Target: HIT domain-containing protein from Oxalobacteraceae

Target sequence: MASGKCVFCEILAGRLPAEVVYRDESCIALLDAFPVTRGHLLLIPHLHAQHIEELPAQTVTHLFRLGAEFSSALRKNKEIPATNLMLNNGKAANQHVPHVHLHVVPRRNGDSLWVIWRFFTRFFNPLSYLGRKRRMARDAAYVRNLLDGVRAN

Starting nanobody, numbered sequentially along the chain like the target: QVQLVESGGGLVQTGGSLRLSCAASGRTDIIRGMGWFRQAPGKEREFVSSIRLKSGTTFYANSVKGRFTISRDNAKNTVYLQMNSLKAEDTAVYYCAARLFNFSDVSDRGFYAYWGQGTQVTVSS

A model of the two together, with the target as the first chain:
Amino acid sequence: MASGKCVFCEILAGRLPAEVVYRDESCIALLDAFPVTRGHLLLIPHLHAQHIEELPAQTVTHLFRLGAEFSSALRKNKEIPATNLMLNNGKAANQHVPHVHLHVVPRRNGDSLWVIWRFFTRFFNPLSYLGRKRRMARDAAYVRNLLDGVRAN
Amino acid sequence: QVQLVESGGGLVQTGGSLRLSCAASGRTDIIRGMGWFRQAPGKEREFVSSIRLKSGTTFYANSVKGRFTISRDNAKNTVYLQMNSLKAEDTAVYYCAARLFNFSDVSDRGFYAYWGQGTQVTVSS
């Protein structure tokens, strides 16, 4: 059930481009266009709901199981010892798109000041718009390689 | 997108063998794993077997270990399920499924993005 005003619904319908790195029956994963860190992913249910409590319980469960699997896959890379899993539930909590999405943010040792800076600046930095398509394509390839569970095998 | 087409189902006597095939077409470059699920009447779809396409690593449900063998032919984008020593309890519709990531949980159907329409396997005594 697509909403014409929701950017994630438009992406799900194929009417807007995005770097989709994963899909299954209930969810997709795509690259955040304004990442906090390189490889910042958004996990998004197909069902449109603004708030997490509006989703079927099995969808919420799958969304977070998917988040755990992505976190595990990313952390196999020694450069990414940690991840943030964050869900902003409501406009006051900085939900910028009114469609449930789970952030998976790769973290590096010593990146706290950079992460704090990006939280405040990522939408307002004009340099973020330069070469965004090419950077997103490169970062999508990077993320797909990080998430390949057989890369070391 | 990816399309999956199963073949090879049919009627066989207890103790017999069947070989199922699943041909993938479309954007097959994005598939990392393929496998088989089955659904008997009145029951939920259950995991049977899967294979990681690049490494060839295989996984089996306990109920089919030693009797079923999954294999792949990457040149043909096809996986096979050799089913030997068939029992009446193996009667089900068998579905081919594809996943885009080789996550640790191979048995959860929720991590499979594409599904075939299924092929009936009936084991009679």

All structures and binding effects here are model predictions, and experiments might show something different.

## Round 1

The starting nanobody is the first parent sequence, the design to beat. What does G110R in its CDR3 do?

Prediction: It ranks worse and is dropped. In the parent, the backbone of G110 hydrogen-bonds to the target's helical H62, but the variant has no reliable pose. A long, positive side chain may be unwelcome so near the target's R65.

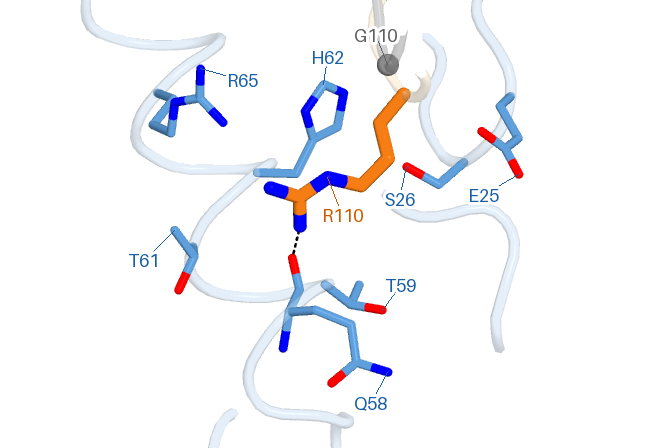
G110R near target E25, H62 and R65, with the old side chain gray, the new one orange and target residues blue. Throughout, dashed lines are the polar contacts of just the one model drawn; the description keeps to bonds found in a majority of the models.

## Round 2

How does the CDR3 pair D108N/F111L fare?

Prediction: The pair ranks worse, so the parent stays. Binder D108 forms a salt bridge with target R65, while binder F111 lies against target H62, R65 and L66. The variant cannot be placed with confidence. Losing either the negative charge or the broad aromatic face could be responsible.

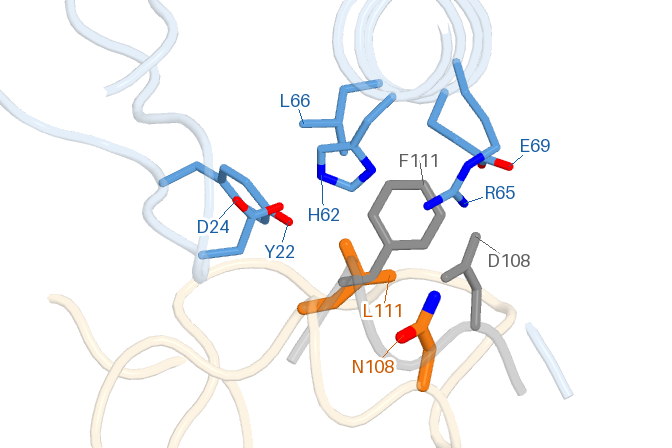
D108N/F111L beside target H62, R65, L66 and E69.

## Round 3

What follows from F103W, also in CDR3?

Prediction: Tryptophan ranks worse and is not kept. Binder F103 rests on target Y22, L66, E69 and F70, where a strand meets a helix. The variant's pose is uncertain, but the larger ring system may be too bulky for this spot.

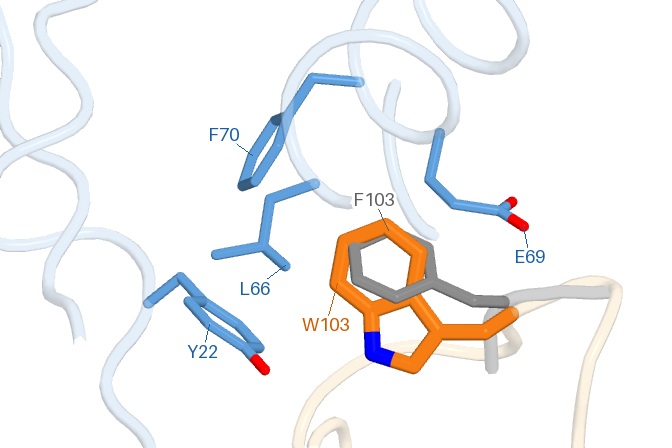
F103W with target Y22, L66, E69 and F70.

## Round 4

How does the CDR3 swap L100E compare with the parent sequence?

Prediction: It ranks better and becomes the parent. Binder L100 only grazes target R23. E100 packs against that strand residue and hydrogen-bonds to its backbone, while its own backbone bonds to target R151. Binder A113 also gains contact with target D24. Glutamate probably suits this site because it accepts a hydrogen bond that leucine's side chain cannot, and offers a negative charge beside an arginine.

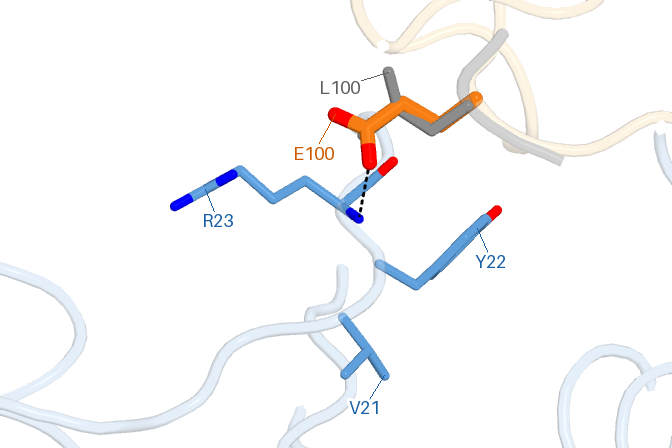
L100E alongside target V21, Y22 and R23.

## Round 5

Where does N102E/F111A, both in CDR3, rank?

Prediction: It ranks far worse and is discarded. In the parent, binder N102 just brushes target R151, and binder F111 covers target H62, R65 and L66. No dependable pose emerges for the variant. Alanine would leave much of that helix surface uncovered, although the glutamate could also be to blame.

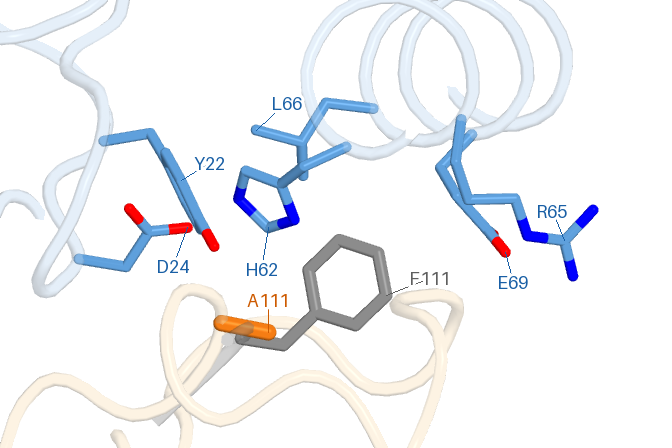
F111A with target H62, R65, L66 and E69.

## Round 6

What happens when CDR1 and CDR3 change together in R32N/G110M?

Prediction: The ranking is about the same, and the parent is retained. Binder R32 has a salt bridge to target D148 but sits close to the like-charged target R151. N32 gives up both, hydrogen-bonding to the R151 backbone and touching target R151 and A152.

Binder M110 keeps the backbone bond that G110 now makes with target E25, and adds packing on target Q58 and H62. Elsewhere, binder E100 shifts from target R23 toward R151, and binder N102 picks up target V150 and N153. Gains and losses may cancel.

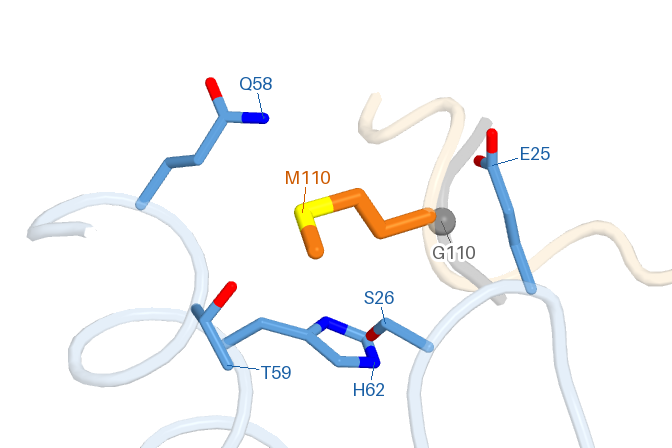
G110M near target E25, Q58 and H62.

## Round 7

What is the effect of R32W alone in CDR1?

Prediction: It ranks about level with the parent, which stays. Binder W32 lies against target R151 and A152, giving up the salt bridge to target D148 but also removing the repulsion from R151. Binder D108 gains packing on target R65. The salt bridge seems dispensable, perhaps because the neighboring positive charge offsets its benefit.

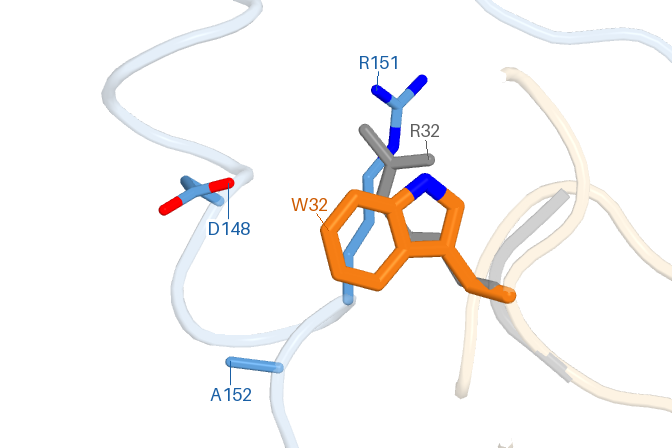
R32W with target D148, R151 and A152.

## Round 8

How does S55D/G110A, spanning CDR2 and CDR3, compare?

Prediction: This pair ranks better, and both swaps carry forward. Binder position 55 stays at the fringe, skimming target R151 instead of A152 and N153. Binder A110 trades the backbone bond with target E25 for packing on target H62, and binder A113 gains contact with target R23. A methyl group against the helix could help, as could a negative charge near R151, but their contributions cannot be separated.

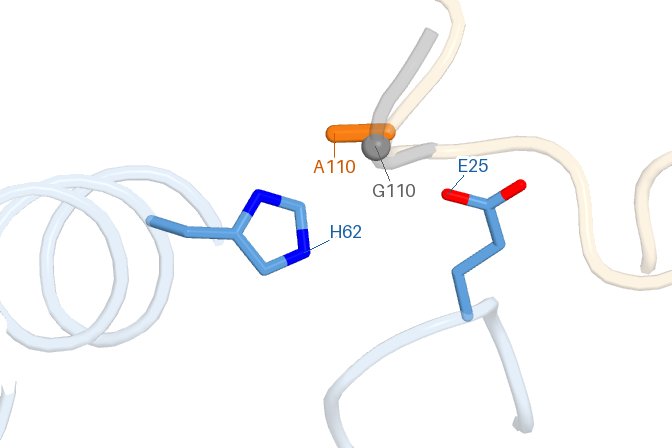
G110A with target E25 and H62.

## Round 9

What comes of R52D in CDR2 combined with F111Y in CDR3?

Prediction: The combination ranks far worse, leaving the parent in place. Binder R52 leans on target R151, and binder F111 on target H62, R65 and L66. The variant has no trustworthy pose. Tyrosine's hydroxyl may fit poorly against the helix, or the shorter, oppositely charged aspartate may disturb the binder's loops.

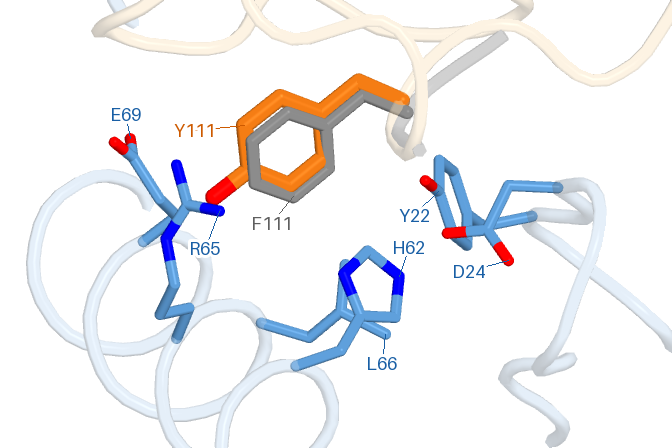
F111Y, laid onto the parent's pose, near target H62, R65 and L66.

## Round 10

Where does the CDR3 double swap F101Q/F111R land?

Prediction: It ranks about the same and is not adopted. Binder F101 contacts target Y22, F70, A73 and L147, whereas Q101 keeps only Y22. Binder R111 still touches target L66 and forms salt bridges with target D24 and E69, though it sits near the positive target R65.

The pose shifts. Binder F103 moves from target Y22 and L66 to A73 and L147, binder N102 makes a backbone bond with target A152, and binder D105 loses its salt bridge to target R65. The new charge pairs and relocated ring may compensate for the lost packing.

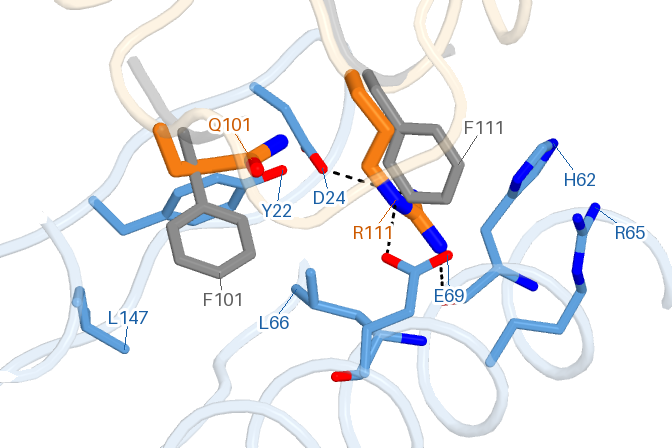
F101Q/F111R among target Y22, D24, R65, L66, E69 and L147.

## Round 11

What does N102L in CDR3 do by itself?

Prediction: Leucine ranks far worse and is rejected. Binder N102 hardly contacts target R151, and the variant cannot be positioned reliably, so the contacts do not explain the drop. Asparagine may support the loop's shape. This position's sensitivity also means that the loss in round 5 cannot simply be assigned to F111A.

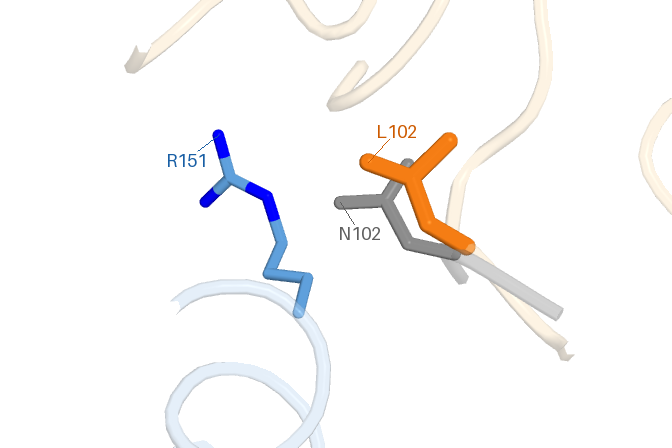
N102L beside target R151.

## Round 12

How does F101L/F103P in CDR3 fare against the parent sequence?

Prediction: It ranks far better and takes over as parent. Binder L101 keeps target Y22 and L147 and adds E69, but loses F70 and A73. Binder P103 touches only target E69, letting go of Y22 and L66. Binder F111 gains target E69, while binder R32 reaches target L147 and the backbone of R144.

Both swapped side chains are smaller, so added bulk cannot explain the gain. Proline restricts the backbone and may hold CDR3 in a favorable shape.

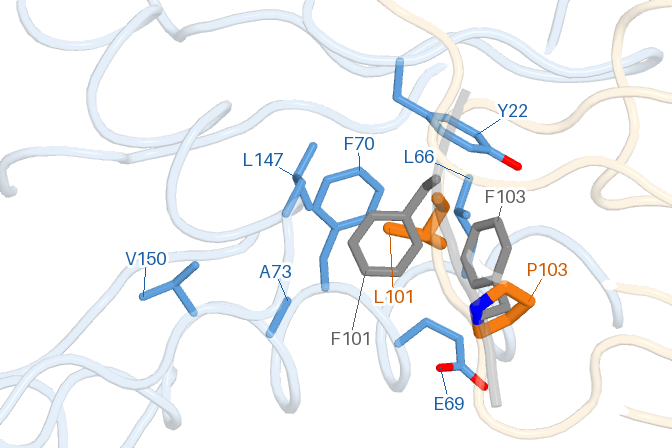
F101L/F103P with target Y22, L66, E69, F70, A73 and L147.

## Round 13

What happens when L101F reverses one of those CDR3 swaps?

Prediction: Phenylalanine ranks better and enters the parent. Binder F101 keeps target Y22, E69 and L147 and recovers F70 and A73, apparently filling this largely hydrophobic patch more completely. The gain comes even though binder R32 loses target R144 and L147, and binder P103 leaves target E69.

This design differs from the round 8 parent only by F103P, so proline earns the credit for the advance since then.

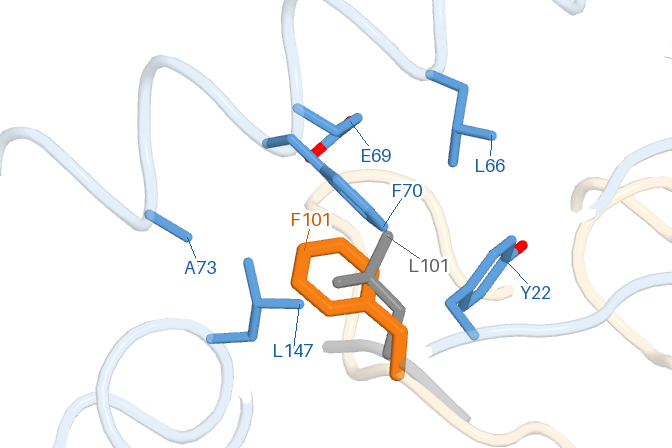
L101F with target Y22, E69, F70, A73 and L147.

## Round 14

How does K54N/A113T, in CDR2 and CDR3 respectively, rank?

Prediction: It ranks far worse, and neither swap is kept. Binder position 54 remains peripheral, grazing target V150 before and both D148 and V150 after. Binder T113 retains alanine's packing on target R23 and D24 and adds a hydrogen bond to the R23 backbone. Binder P103 regains target E69, but binder F101 loses target A73 and L147. That loss may outweigh the new bond, though either swap could cause it.

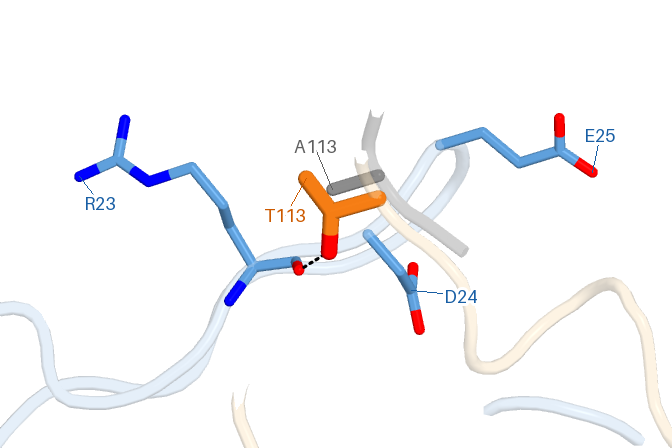
A113T beside target R23, D24 and E25.

## Round 15

What is the outcome of F101H in CDR3?

Prediction: Histidine ranks far worse, so the parent stands. Of the target residues under binder F101 (Y22, E69, F70, A73 and L147), H101 holds only Y22. Binder F111 also loses target E69. A smaller, more polar ring probably cannot cover this hydrophobic surface as well.

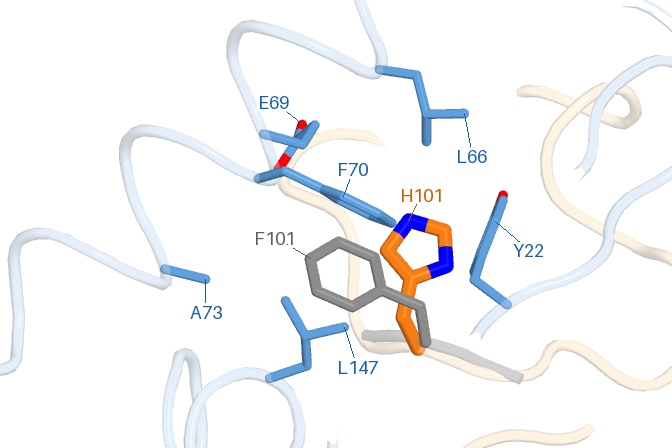
F101H with target Y22, E69, F70, A73 and L147.

## The final design

The best design comes from round 13 and carries S55D/L100E/F103P/G110A. It ranks far better than the start, and its predicted interface is confident.

Final sequence: QVQLVESGGGLVQTGGSLRLSCAASGRTDIIRGMGWFRQAPGKEREFVSSIRLKDGTTFYANSVKGRFTISRDNAKNTVYLQMNSLKAEDTAVYYCAAREFNPSDVSDRAFYAYWGQGTQVTVSS

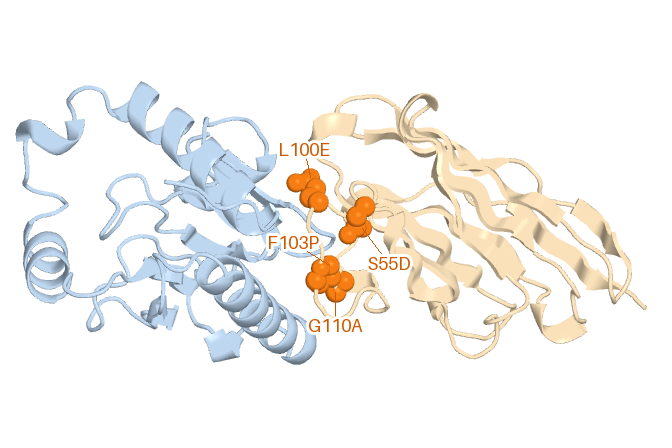
The whole final complex, with the target pale blue, the binder pale orange and side chains that differ from the start as orange spheres.

## What this target wants

The predictions favor an interface carried mainly by CDR3. Binder position 101 does best with phenylalanine, spread over target Y22, E69, F70, A73 and L147. Binder F111 covers the target helix at H62, R65, L66 and E69. Its replacements were all tested in pairs, and only arginine, alongside F101Q in a shifted pose, held level.

Around these rings, the predictions favor glutamate at binder position 100, which ends up with a salt bridge and a hydrogen bond to target R23, and proline at 103, probably for loop shape. Binder S104 hydrogen-bonds to target E69, and binder D108 pairs with target R65. The binder's small alanines at 110 and 113 fit against target H62 and against R23 and D24, respectively. Binder R32 pairs with target D148 but appears replaceable.

On the binder, the predictions argue against histidine at 101, tryptophan at 103, arginine at 110 and replacing N102, despite how little that asparagine touches the target.